# Designing an antibody Fv against a DUF2794 protein

Target, a DUF2794 domain-containing protein from Alphaproteobacteria: MGVVPFPQRKDAQVGFDRAELARILDLYGRMVAAGHWRDYAIELGREAAVFSAFRRTAERPEIRVEKRPALRQRQGMWALVGEAGAVLKRGHDLGPVLAPVERRLMKLVEE

Starting Fv, with heavy chain (HC) and light chain (LC) each numbered sequentially: VH: QVQLQESGPGLVKPSQTLSLTCSFSGFSLNNNGIGVGWIRQPSGKGLEWLAYINDDDDASYNPSLKSRLTISKDTSKNQVSLKITSVTAADTAVYFCARGFSGIIVYWGQGTLVTVSS VL: DIQMTQSTSSLSASVGDRVTITCRASQRISSYLAWYQQKPGKAVKLLIYYASLLRSGVPSRFSGSGSGTDYTLTISSLQQEDFATYFCQQAYSTPLTFGQGTKLEIK

All structures and binding effects here are predictions, so experiments could show something different.

## Trial 1

What happens on mutating HC Gly33 to Phe and HC Val106 to Trp?

Result: The pair underperforms badly in silico. HC Gly33 in CDR-H1 grazes target Ala33, and HC Val106 in CDR-H3 rests against target Met106. The variant has no reliable pose; either bulky ring might crowd the interface.

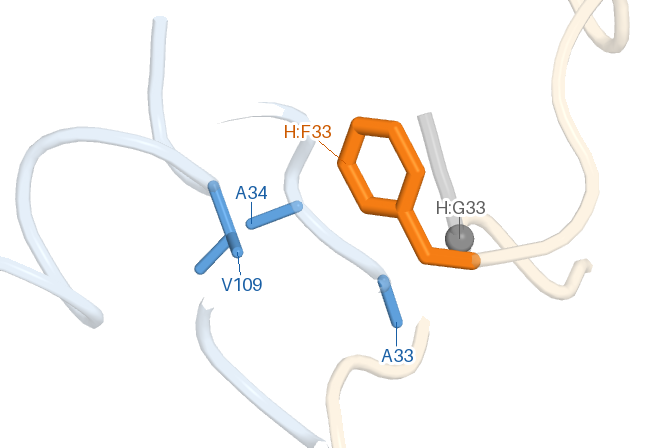
HC Gly33 to Phe, overlaid on the earlier pose, with the old residue gray, the new orange, and target Ala33, Ala34 and Val109 blue. In every panel, a dashed line is a polar contact in that particular model; the description keeps to bonds found in a majority of the models.

## Trial 2

How does LC Leu53 to Ile, in CDR-L2, fare?

Result: It is far inferior by the score. Leucine lies against target Glu102, whereas the variant cannot be placed with confidence. The two residues are isomers, so shape probably matters here.

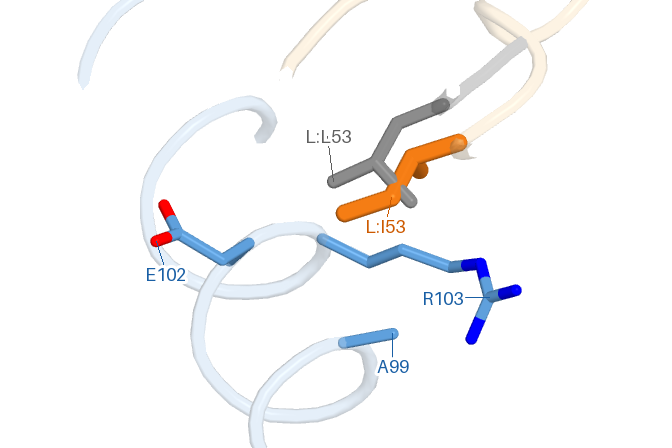
LC Leu53 to Ile, with target Ala99, Glu102 and Arg103.

## Trial 3

What about HC Phe101 to Trp with LC Tyr49 to His?

Result: Together they are predicted to destabilize the complex greatly. HC Phe101 in CDR-H3 contacts target Arg30, Ala33, Ala34, Leu105 and Val109, while framework LC Tyr49 meets target Met106. No dependable pose emerges, and either mutation could be responsible.

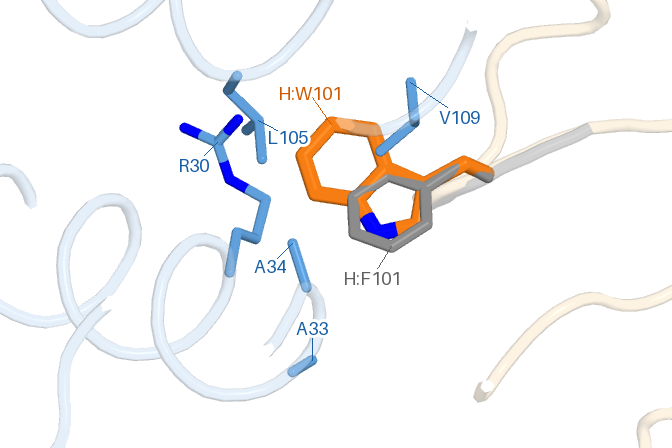
HC Phe101 to Trp, overlaid on the earlier pose, with target Arg30, Leu105 and Val109.

## Trial 4

What does HC Phe101 to Leu do?

Result: It underperforms by a wide margin in silico, leaving the pose uncertain. Leucine is still hydrophobic, but may cover too little of the largely nonpolar patch beneath the ring.

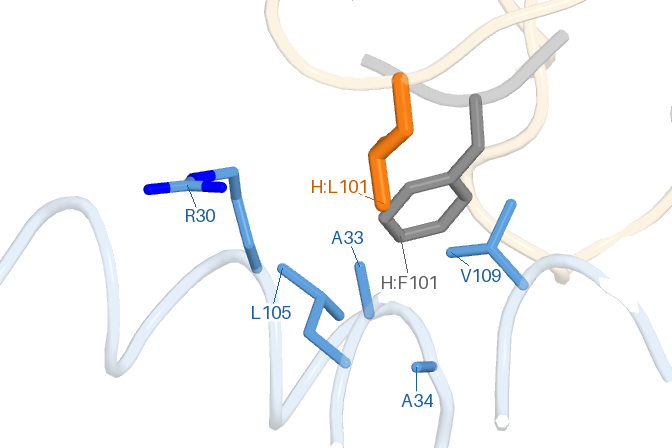
HC Phe101 to Leu, with target Arg30, Leu105 and Val109.

## Trial 5

How does HC Phe101 to Tyr compare?

Result: It is about level by the score and is not kept. The ring retains target Leu105 and Val109, loses the alanine packing, and hydrogen-bonds to the backbone of target Arg30. New LC hydrogen bonds to target Arg23, Arg30 and Gly95 bring no net benefit.

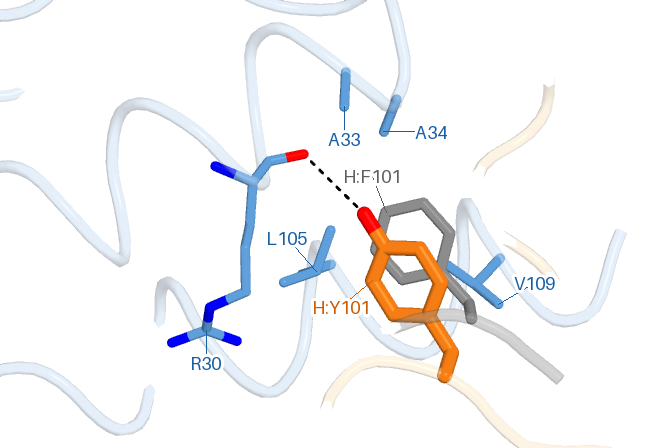
HC Phe101 to Tyr, with target Arg30, Leu105 and Val109.

## Trial 6

What follows from HC Phe101 to Ser?

Result: The mutation is predicted to destabilize the complex severely, and no trustworthy pose remains. Small, polar serine presumably cannot replace the ring's packing.

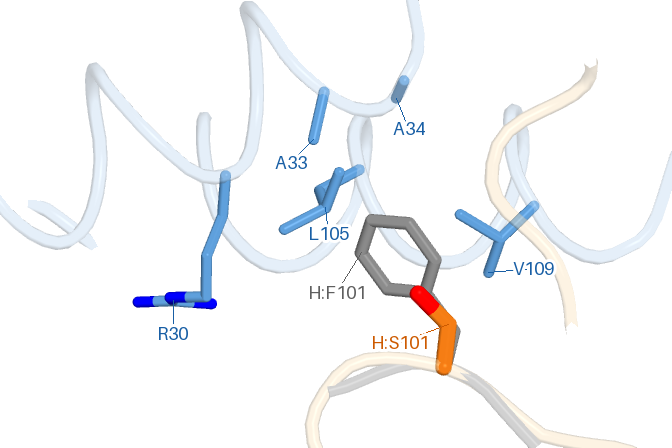
HC Phe101 to Ser, overlaid on the earlier pose, with target Arg30, Leu105 and Val109.

## Trial 7

What does HC Gly33 to Leu do?

Result: It far outperforms the starting design in silico and becomes the reference. Where glycine offers almost no contact, leucine nestles against target Arg30, Ala33 and Ala34, plausibly burying nonpolar surface.

CDR-H3 contacts also shift. HC Phe101 leaves target Arg30 and Ala34 and gains Met106, HC Ser102 hydrogen-bonds to target Arg30, and HC Arg99 trades a hydrogen bond to the target Val109 backbone for a salt bridge with Glu110.

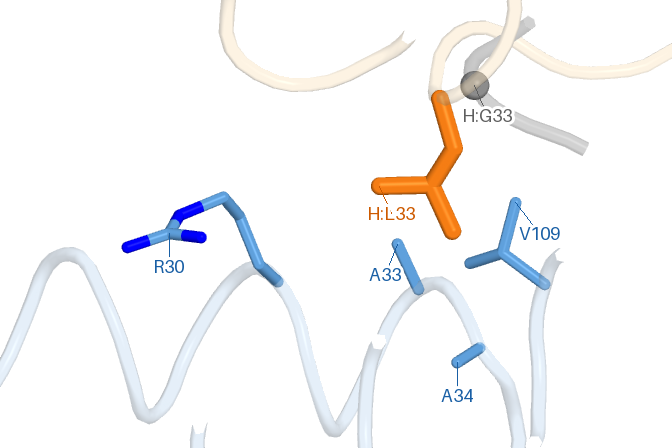
HC Gly33 to Leu, the old binder overlaid on the new pose, with target Arg30, Ala33 and Ala34.

## Trial 8

How does LC Arg28 to Lys, in CDR-L1, fare?

Result: It roughly matches the reference in silico and is not adopted. Lysine keeps the charge but loses the salt bridge to target Asp93, suggesting that this bridge contributes little.

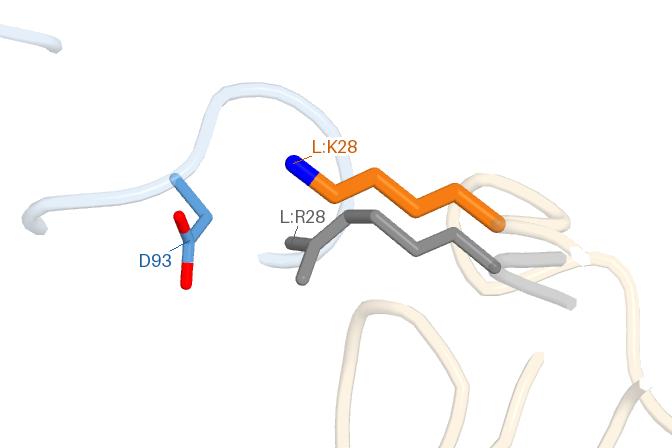
LC Arg28 to Lys, with target Asp93.

## Trial 9

What about HC Ser102 to Trp with LC Tyr49 to Val?

Result: By the score, the pair is far inferior. It removes the serine that bonds to target Arg30 and the ring against target Met106, and the pose becomes unreliable. Crowding by tryptophan or valine's shorter reach could explain this.

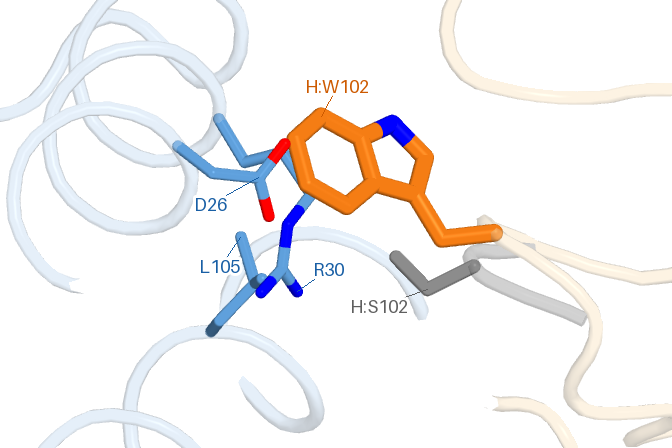
HC Ser102 to Trp, overlaid on the earlier pose, with target Asp26, Arg30 and Leu105.

## Trial 10

What follows from LC Arg55 to His, in CDR-L2?

Result: Predicted stability is essentially unchanged, and the reference stays. The starting salt bridge to target Glu110 has already faded to a glancing contact, so histidine probably forfeits little by making none.

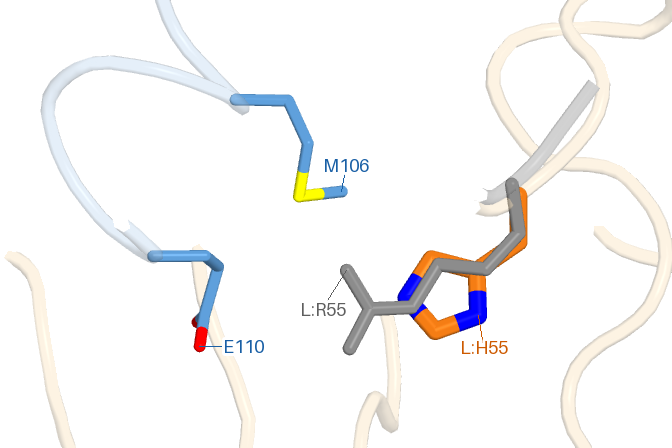
LC Arg55 to His, with target Met106 and Glu110.

## Trial 11

How does LC Tyr32 to Thr, in CDR-L1, compare?

Result: The two are about equal by the score, and tyrosine stays. It leans on target Arg23 and hydrogen-bonds to Arg23 and Arg30, while threonine makes no lasting contact. The contacts do not explain this tolerance.

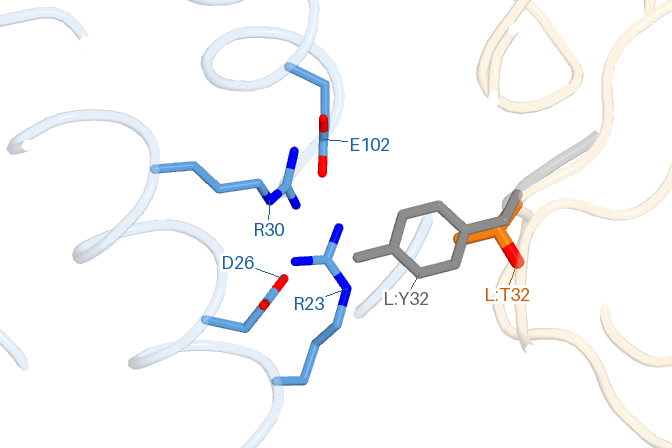
LC Tyr32 to Thr, with target Arg23, Asp26 and Arg30.

## Trial 12

What about HC Gly103 to Asn with LC Ser31 to Asp?

Result: The pair is superior by the score, and both mutations enter the reference. LC Ser31 in CDR-L1 only brushes target Gly95 and Pro96, whereas negatively charged aspartate forms a salt bridge with target Arg23. That arginine also bonds to the LC Ser30 backbone and leaves LC Tyr32, and the LC Arg28 bridge disappears.

HC position 103 in CDR-H3 has no steady contact before or after. The new charge pair is a plausible cause, but asparagine could contribute through loop shape.

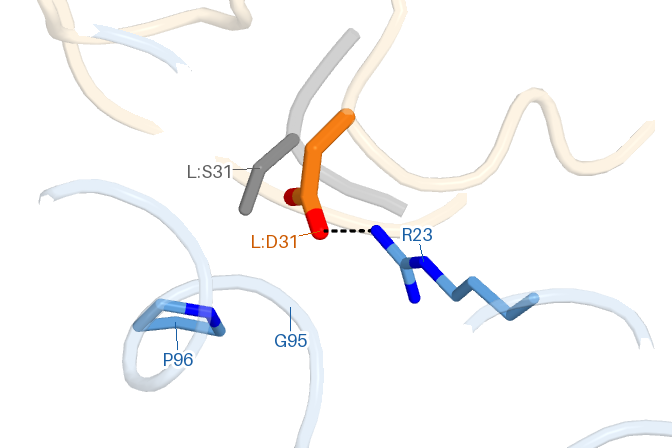
LC Ser31 to Asp, with target Arg23, Gly95 and Pro96.

## Trial 13

What happens with HC Ser102 to Pro and LC Asp31 to Ser?

Result: In silico, this variant underperforms heavily. It loses the salt bridge to target Arg23 and the faint contacts of HC Ser102 with target Arg30 and Leu105. Proline may also distort CDR-H3, so the bridge's value is not isolated.

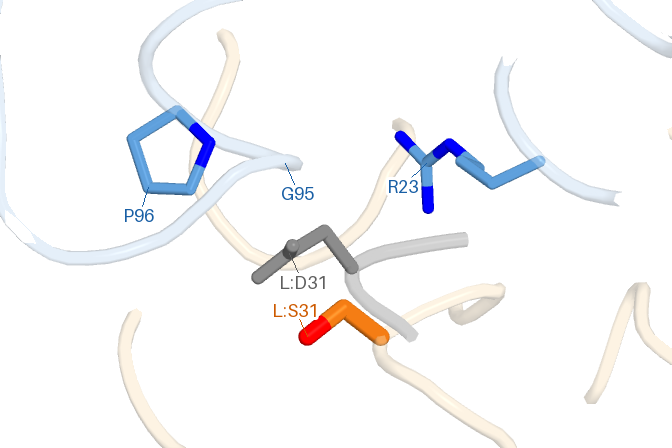
LC Asp31 to Ser, with target Arg23, Gly95 and Pro96.

## Trial 14

What does LC Tyr49 to His do alone?

Result: It is predicted to destabilize the complex sharply. Tyrosine lies against target Arg103 and Met106, while the histidine variant has no credible pose. Its smaller, more polar ring may cover these long side chains poorly, which could also account for Trial 3.

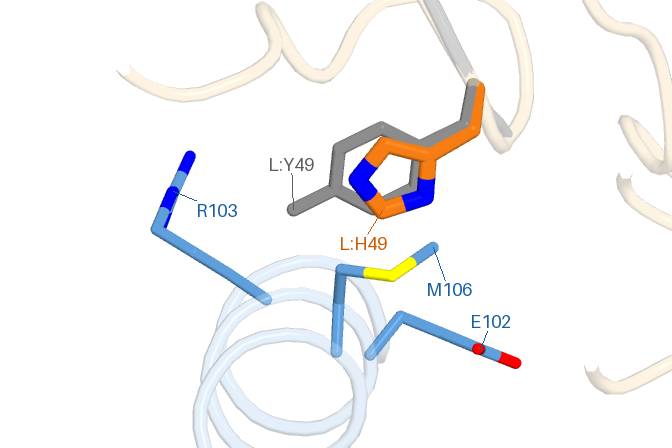
LC Tyr49 to His, with target Glu102, Arg103 and Met106.

## Trial 15

How do HC Leu33 to Phe and HC Phe101 to Tyr fare together?

Result: They are inferior by the score. HC Phe33 keeps target Ala33 and Ala34 but swaps Arg30 for Leu105 and Val109. Target Val109 loses HC Ile34, though its backbone regains the bond from HC Arg99. HC Tyr101 packs as phenylalanine does, making position 33 the likelier, though unproven, cause.

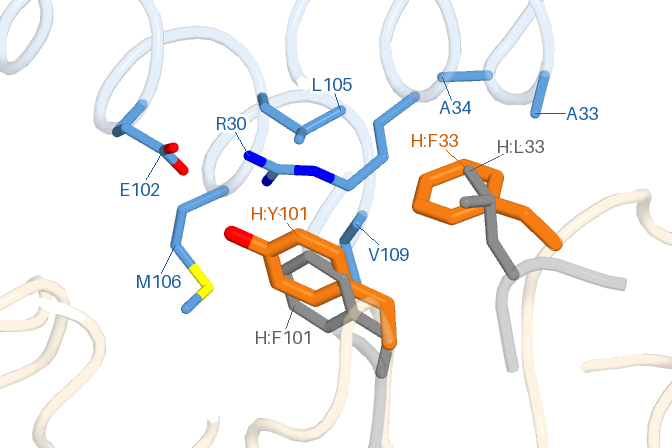
HC Leu33 to Phe and HC Phe101 to Tyr, with target Arg30, Ala33, Leu105 and Val109.

## Trial 16

What follows from LC Leu53 to Tyr?

Result: The variant greatly underperforms the reference in silico. Tyrosine keeps target Ala99 and Arg103 but loses Glu102, and LC Ser30, Asp31 and Tyr50 all release target Arg23. Contacts gained with target Asp93, Pro96 and Met106 do not compensate. As with isoleucine, the altered shape may disturb how the LC sits.

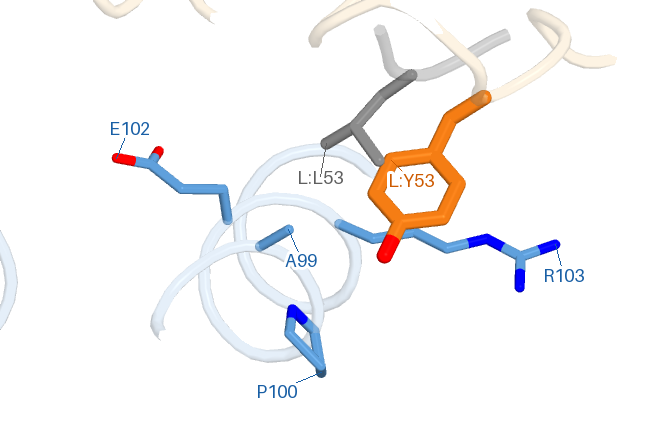
LC Leu53 to Tyr, with target Ala99, Glu102 and Arg103.

## Trial 17

How does HC Leu33 to Tyr compare?

Result: It is far inferior by the score. Tyrosine keeps target Arg30 and Ala33 but exchanges Ala34 for Gly29. As in Trial 15, target Val109 gains the HC Arg99 bond and loses HC Ile34, suggesting that a ring here disrupts neighboring packing.

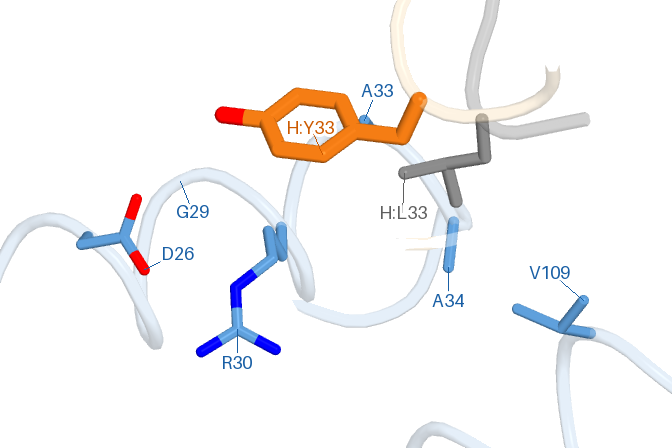
HC Leu33 to Tyr, with target Gly29, Arg30, Ala33 and Ala34.

## The final design

The best design comes from Trial 12 and far outperforms the start in silico, with a confidently predicted interface. It carries HC Gly33 to Leu, HC Gly103 to Asn and LC Ser31 to Asp.

Final sequence: VH: QVQLQESGPGLVKPSQTLSLTCSFSGFSLNNNLIGVGWIRQPSGKGLEWLAYINDDDDASYNPSLKSRLTISKDTSKNQVSLKITSVTAADTAVYFCARGFSNIIVYWGQGTLVTVSS VL: DIQMTQSTSSLSASVGDRVTITCRASQRISDYLAWYQQKPGKAVKLLIYYASLLRSGVPSRFSGSGSGTDYTLTISSLQQEDFATYFCQQAYSTPLTFGQGTKLEIK

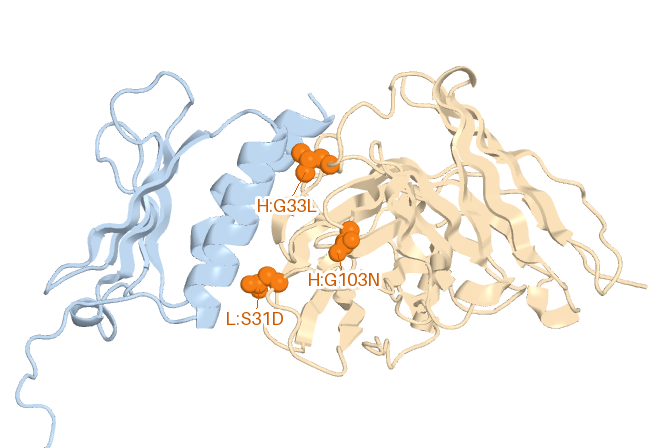
The final complex, with the target pale blue, the binder pale orange and the mutated side chains as orange spheres.

## What this target wants

The predictions favor well-fitted hydrophobic side chains on the target's helices. Leucine at HC 33, over target Arg30, Ala33 and Ala34, gives the clearest gain. HC 101 suits phenylalanine over target Leu105, Met106 and Val109, with tyrosine tolerated in the starting design. HC Ile34 and Val106 complete this patch.

On the LC, they favor Tyr49 against target Arg103 and Met106, and Leu53 against target Ala99, Glu102 and Arg103. Target Arg23 takes polar partners: LC Tyr50, the LC Ser30 backbone and acidic LC Asp31, whose benefit is seen only alongside HC Asn103. LC positions 28, 32 and 55 tolerate the replacements tried.

The predictions argue against aromatic rings at HC 33, leucine or serine at HC 101, histidine at LC 49, and isoleucine or tyrosine at LC 53. Tryptophan at HC 101, 102 or 106, proline at HC 102 and valine at LC 49 are suspect too, but appear only in paired mutations.